# Mutations in a minibinder against a DUF1987 domain-containing protein

The target was a DUF1987 domain-containing protein from Bacteroidota, or possibly one domain of it: MDNLIISGSNQTPTIKLQRGLIEISGRSIPEDPVAFYRPVMEWLNTYVENLPEFTQINLQFEYINTSSSKALHNILKTLNDKCDESHKMEINWFYEEGDDDMFELGQFFEPYLRIPMKYIQTAE

The starting design was a three-helix minibinder of 65 residues: SRLRAEARTLLMQIQRLYFENGEYFTADDVAELQYQVEAYFGGRYEGLADRQRAFKKKIEDKIAQ

Here is the predicted structure of the unmutated complex.
Amino acid sequence: MDNLIISGSNQTPTIKLQRGLIEISGRSIPEDPVAFYRPVMEWLNTYVENLPEFTQINLQFEYINTSSSKALHNILKTLNDKCDESHKMEINWFYEEGDDDMFELGQFFEPYLRIPMKYIQTAE
Amino acid sequence: SRLRAEARTLLMQIQRLYFENGEYFTADDVAELQYQVEAYFGGRYEGLADRQRAFKKKIEDKIAQ
Repeated sequence: MDNLIISGSNQTPTIKLQRGLIEISGRSIPEDPVAFYRPVMEWLNTYVENLPEFTQINLQFEYINTSSSKALHNILKTLNDKCDESHKMEINWFYEEGDDDMFELGQFFEPYLRIPMKYIQTAE
Repeated sequence: SRLRAEARTLLMQIQRLYFENGEYFTADDVAELQYQVEAYFGGRYEGLADRQRAFKKKIEDKIAQ
């Protein structure tokens, strides 16, 4: 399967999807979140049919609105439902120093996941 | 504070309803949830829990139908 790369904008994140590495970063306030994230979900549905031994998931949002949070939930649930002892995964939730709200937002997702989440503080 | 802790619990419950039952949320319902998220992170807790409880019941009633 081919890599999927979506260049970000002021309203949409940069997305880089490849075997073993899933990265989403930037601002997520798309006008149509279902349409924006659809190719991501399509890629993921294929990806989970033949998982590698390890997948790193890197999430670094400057901002993410409520409808995008549901899209993120769907992304993470798709991965979470397929991870196991032979196909392990790990989430890095990046947040800037002093951005307690972004740190806390990551904590809202953690209880729903078997995939371990690490909180990585970055410089402002 | 006790108001923040209560609002946090209700917010997590409502977000879970949205994540798992999003088809029952109209555009106005999503906007209400967005407002509650902004109020919570903006430190505006007065009356928020009462608003959250009413909204949560509205959504739960939709799902039960």

The site on the target comprised a loop (Y63 to N65) and two helical stretches (T66 to H73 and D101 to Y112). On binder helix 1, R4 and R8 formed salt bridges with target E104, while L11, M12 and Q15 gathered around target F108, and Y18 and F19 lay against target K70. On binder helix 2, Q34 hydrogen-bonded to target Y63 and T66, and Y40 and F41 met target E104.

All structures and effects described here were predicted, and none rested on a binding measurement. Each candidate was made from, and compared with, the best design at that point, called the template. Mutations always refer to the binder, as do all residues not marked as the target's.

1. The candidate M12R + R16K was predicted to bind about as well as the template. Both helix 1 positions kept their partners, target F108 and Y112 respectively, although a backbone hydrogen bond from position 12 to target Y112 disappeared, as did the contact of F41 with target F108. These interactions appeared dispensable here, and the starting design remained the template.

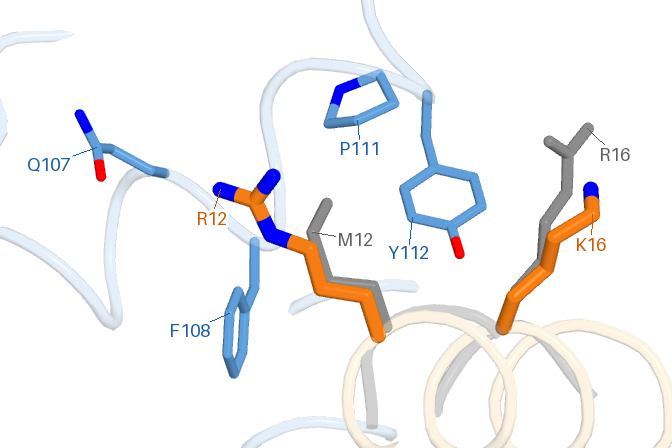
M12R + R16K beside target F108 and Y112, with old side chains in gray, new ones in orange and target residues in blue. In every panel, a dashed line is a polar contact in that particular model; the text goes by what most predictions agree on, which may be fewer bonds.

2. R4K + Y40H produced a large predicted loss. In the template, R4 on helix 1 and Y40 on helix 2 converged on target E104 through a salt bridge and a hydrogen bond. The shorter replacements may have reached that carboxylate less easily, but the candidate could not be placed reliably on the target.

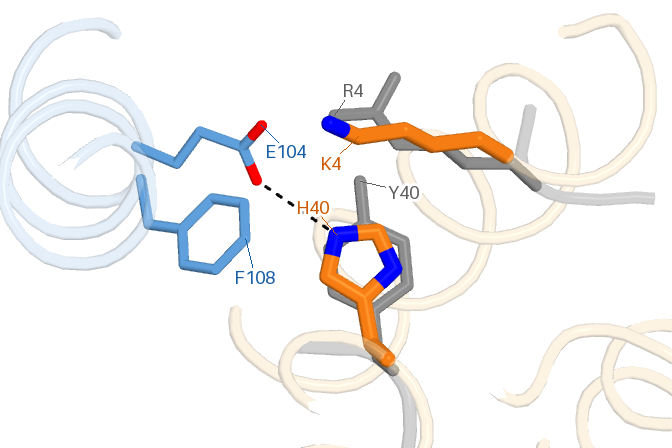
R4K + Y40H with target E104 and F108.

3. With L11F + F19M + G22A, predicted binding was far weaker. L11 had touched target F108, the ring of F19 had nestled among target S69, K70, H73 and F109, and loop residue G22 had grazed target K70. A flexible methionine might fill the ring's space poorly, although no dependable complex emerged to show this.

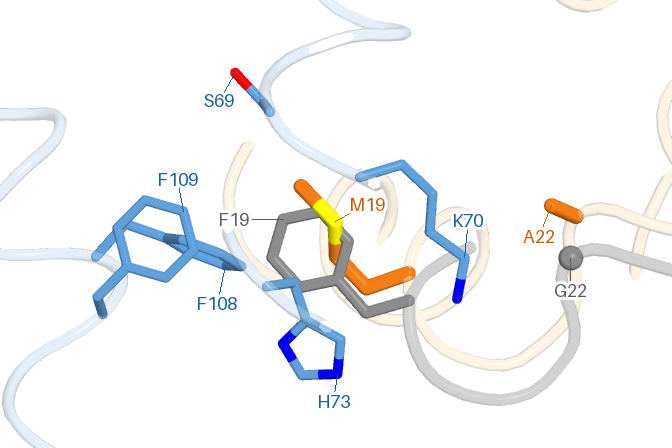
F19M + G22A near target S69, K70, H73 and F109.

4. R16Y + F19Q + Y40H was predicted to impair binding severely. The mutations altered the partners of target Y112 and E104 and put a polar amide where F19 had met target H73 and F109. Reduced hydrophobic burial was a plausible cause, but the binding geometry was uncertain and the effects could not be separated.

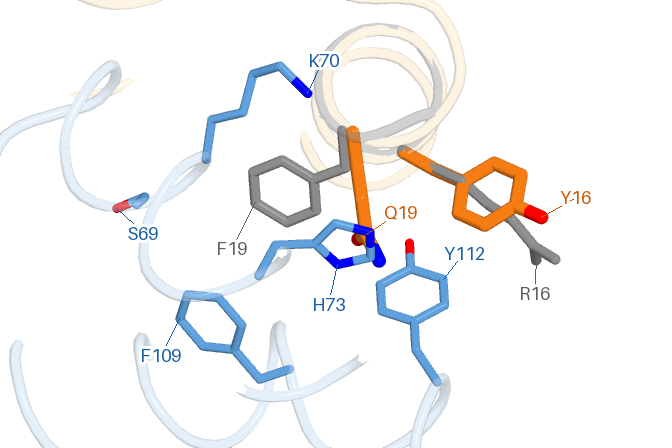
R16Y + F19Q laid onto the template's pose, with target K70, H73, F109 and Y112.

5. The helix 1 pair Q15W + R16V was predicted to bind worse. Whereas Q15 had met only target F108, tryptophan also reached target S69, L105 and F109. V16 still touched target Y112, but F41 lost target F108. The wider contacts did not explain the decline; the indole may have been too bulky, or the β-branched valine unfavorable in a helix.

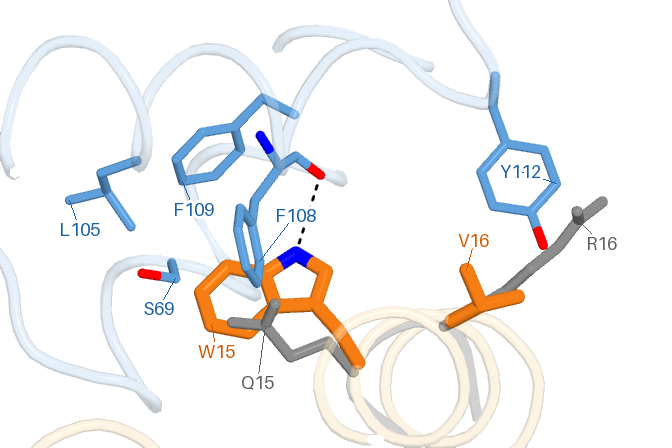
Q15W + R16V among target S69, L105, F108, F109 and Y112.

6. For F19N + G22Q + Q34L, the outcome was a large predicted loss, with no trustworthy placement of the binder. Leucine could not reproduce the side-chain hydrogen bonds of Q34 to target Y63 and T66, and asparagine offered target F109 much less nonpolar surface than F19 had. Either change, or the loss of the flexible loop glycine, could have contributed.

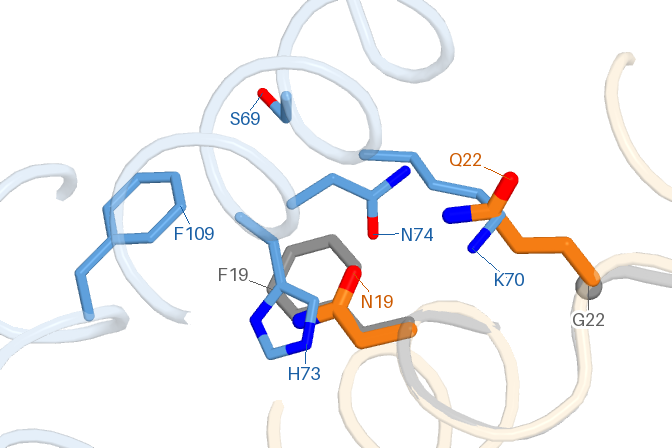
F19N + G22Q superimposed on the template's pose, near target K70, H73, N74 and F109.

7. R8Y + F19S made predicted binding far weaker. Tyrosine removed the charge with which R8 had paired with target E104, while serine was presumably too small to span the space between target K70, H73 and F109. This reading rested on the old contacts, since the new arrangement was unresolved.

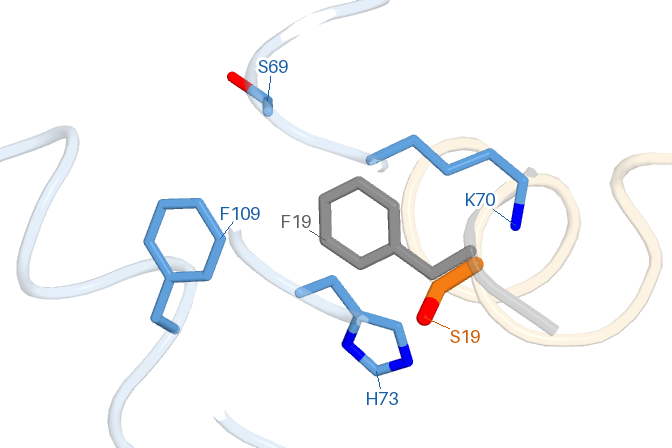
F19S overlaid on the template's pose, with target S69, K70, H73 and F109.

8. The combination R4F + Y18F + L33Y was predicted to bind far worse. It removed a charge facing target E104, took the hydroxyl from the ring beside target T66 and K70, and enlarged a helix 2 residue already touching target T66. Lost polar interactions and crowding were both possible, but the modelled complex was too uncertain to distinguish them.

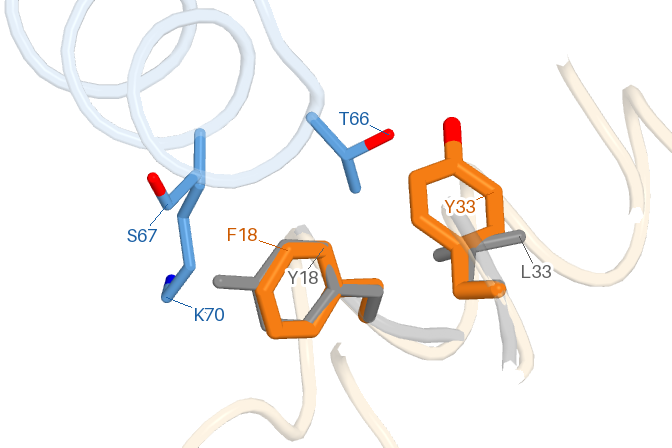
Y18F + L33Y placed on the template's pose, beside target T66, S67 and K70.

9. Q15F + Q34E + A64S was predicted to improve binding. F15 met target F108 as glutamine had, but with an aromatic ring that probably suited this nonpolar neighbor better. E34 preserved the hydrogen bonds to target Y63 and T66, and position 64 on helix 3 had no lasting contact before or after. Although R8 and F41 both lost touch with target F108, this candidate became the template.

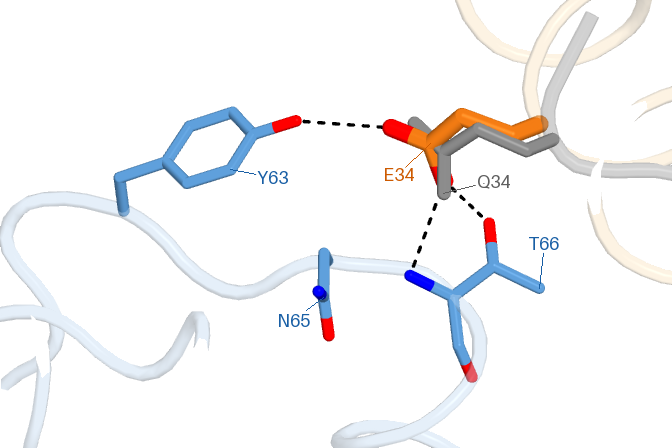
Q34E beside target Y63, N65 and T66.

10. V37K + E38N, on helix 2, gave a large predicted gain. V37 had only brushed target T66, whereas the longer lysine hydrogen-bonded to the backbone of target I64. N38 came marginally within reach of target Y63, where E38 had lacked a steady partner, and F15 and V30 both gained contact with target T66. Loops often expose backbone carbonyls, so lysine may have supplied an anchor, although removing the acid at 38 could also have helped. Both mutations were carried into the new template.

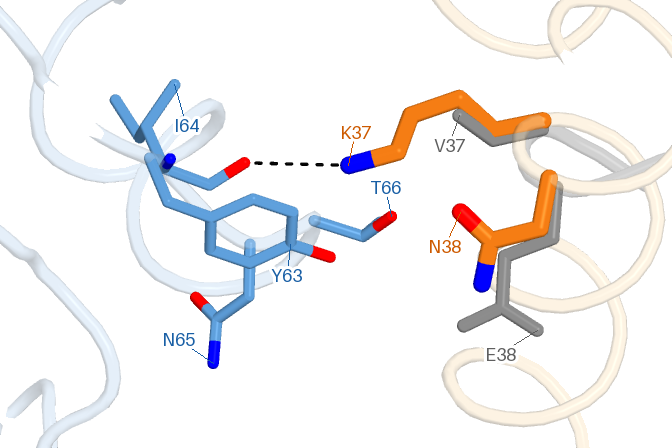
V37K + E38N alongside target Y63, I64, N65 and T66.

11. Predicted binding was weaker with F15H + G22D + Y40H. H15 kept target F108 but lost target T66, H40 retained the hydrogen bond to target E104 without tyrosine's close packing, and F41 parted from target L105. A new salt bridge between D22 and target K70 apparently did not make up for the smaller, more polar rings.

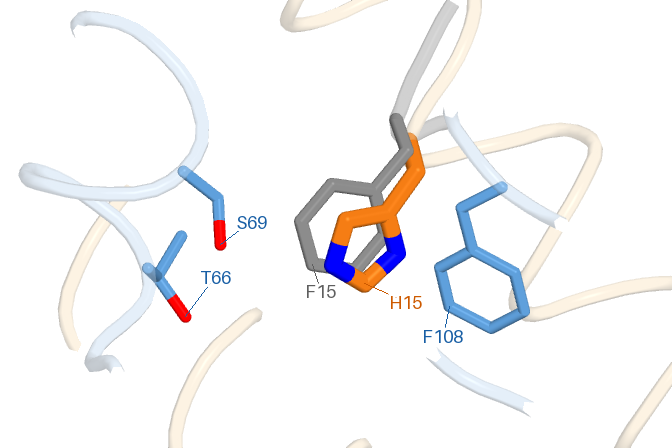
F15H with target T66, S69 and F108.

12. L11F + F15N was predicted to impair binding greatly. F11 rested against target F108 as leucine had, but N15 held neither target T66 nor F108. In addition, R8 lost its packing against target E104 and its hydrogen bond to target Q107, and V30 left target T66. Removing the central ring probably loosened the interface, though L11F may have shared responsibility.

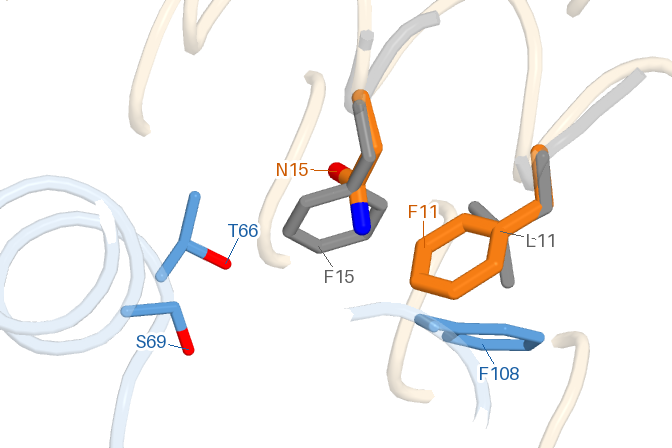
L11F + F15N near target T66, S69 and F108.

13. The helix 2 mutations V30S + Y40E led to a large predicted loss and left the binder without a well-defined position. V30 had supplied nonpolar contact to target T66, and Y40 had hydrogen-bonded to target E104. Glutamate would be expected to repel that acid and nearby target D101, although its effect was not isolated.

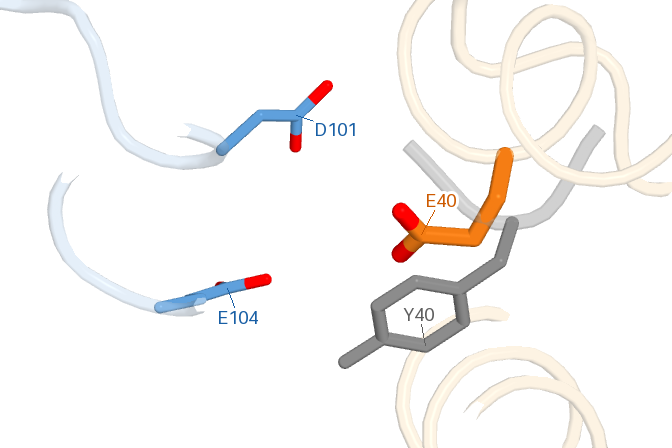
Y40E with target D101 and E104.

14. F15Y + V30A + E34R was predicted to bind far worse. The mutations added a hydroxyl to the ring between target T66 and F108, shortened a neighbor of target T66, and put a long cation where E34 had bonded to target Y63 and T66. The fit around that threonine may have suffered, but no reliable structure was available to confirm it.

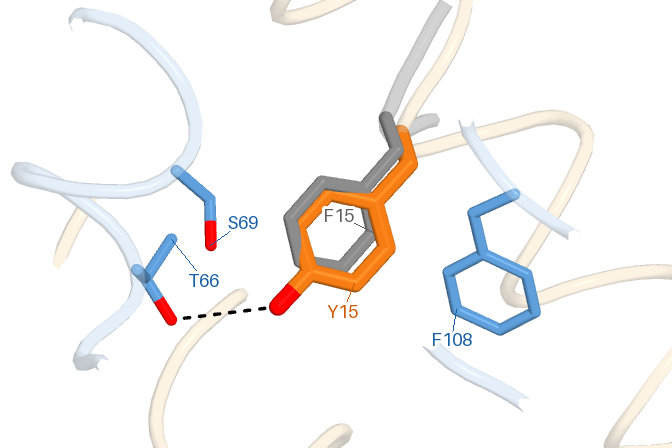
F15Y beside target T66, S69 and F108.

15. The reversions E34Q + S64A left predicted binding essentially unchanged, and the template was retained. Q34 made the same hydrogen bonds to target Y63 and T66 while losing contact with target N65, and K37 gained contact with target L105. Hydrogen bonding thus seemed to matter more than negative charge at position 34. The result also pointed to Q15F as the likely source of the gain in candidate 9, albeit in a different background.

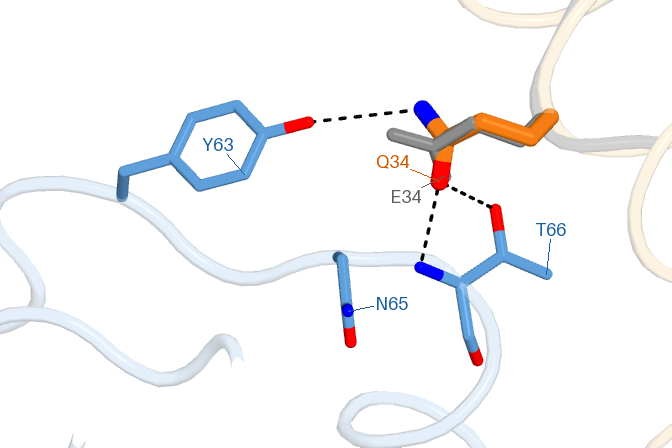
E34Q next to target Y63, N65 and T66.

16. With Y18T + F41K, predicted binding was much weaker. Threonine kept none of the contacts of Y18 with target T66, S67 and K70. K41 touched target D101 but no longer target E104 or L105, and formed no salt bridge with either acid. Elsewhere, K37 exchanged its hydrogen bond to target I64 for one to target T66, F15 lost target T66, and F19 lost its backbone bond to target K70. One or both of the replaced rings probably helped to seat the binder.

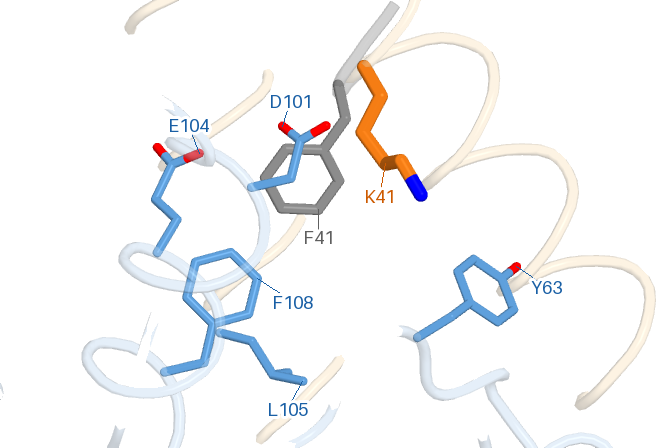
F41K among target D101, E104, L105 and F108.

17. F15Q + Y18L + K37E brought a large predicted loss, and the binder adopted a different pose. Q15 now hydrogen-bonded to target Y63 and T66 rather than meeting target F108, and L18 retained only target T66. E37, whose carboxylate could not donate a hydrogen bond as lysine had to target I64, lay against target I29 and bonded to target Y63. These new contacts apparently did not compensate for the original arrangement.

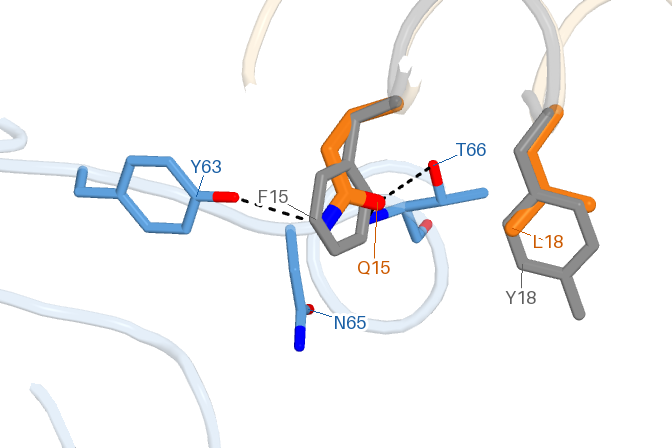
F15Q + Y18L with target Y63, N65 and T66, the old binder being laid onto the new pose.

18. F19H + L33V + F41N was predicted to impair binding sharply. H19 kept most of phenylalanine's neighbors and added a hydrogen bond to target S69, but lost target Y112. N41 held target D101 while giving up target E104 and L105. V33 still met target T66, yet F15, V30 and E34 no longer pressed against it. Together, the smaller side chains seemed to leave a looser interface.

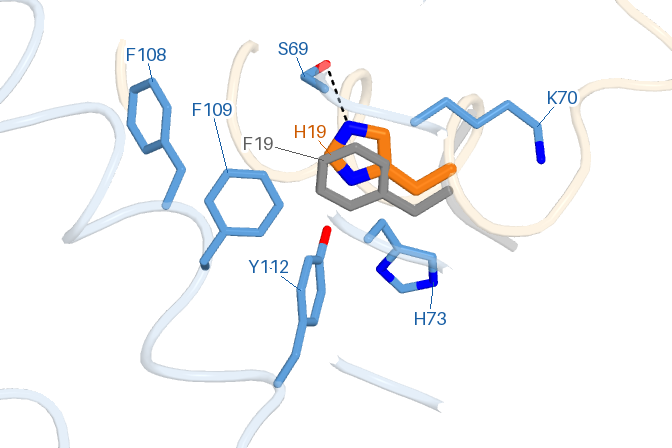
F19H among target S69, K70, H73, F109 and Y112.

The best design overall was candidate 10, which carried Q15F + Q34E + V37K + E38N + A64S. Its interface was modelled with confidence, and it was predicted to bind far better than the starting design.

Its sequence was: SRLRAEARTLLMQIFRLYFENGEYFTADDVAELEYQKNAYFGGRYEGLADRQRAFKKKIEDKISQ

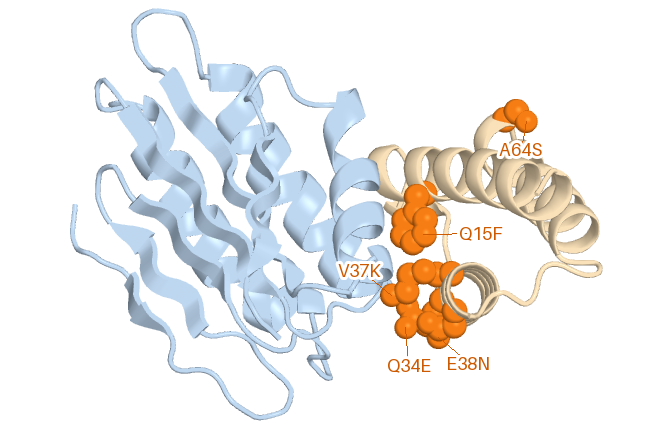
The whole final complex, with the target in pale blue, the binder in pale orange and side chains that differ from the start as orange spheres.

Taken together, the predictions favored an aromatic face on binder helix 1: F15 bridging target T66 and F108, Y18 covering target T66, S67 and K70, and F19 lying among target S69, K70, H73, F109 and Y112. On helix 2 they favored lysine at 37 reaching the backbone of target I64, accompanied by N38, and either glutamate or glutamine at 34 to hydrogen-bond with target Y63 and T66. Nonpolar V30 and L33 completed the surroundings of target T66, as L11 and M12 did for target F108. At the acidic end of the site, the preferred design offered R4, R8 and Y40 to target E104 and set F41 against target D101, E104 and L105.

The predictions disfavored candidates with smaller or more polar residues in place of the rings at 15, 18, 19, 40 and 41, with tryptophan at 15, with an acid at 37 or 40, or with arginine at 34. Because mutations were always made in groups, these preferences remained inferences for any single position. Across the series, an added salt bridge or hydrogen bond never rescued predicted binding in a candidate that had given up aromatic packing.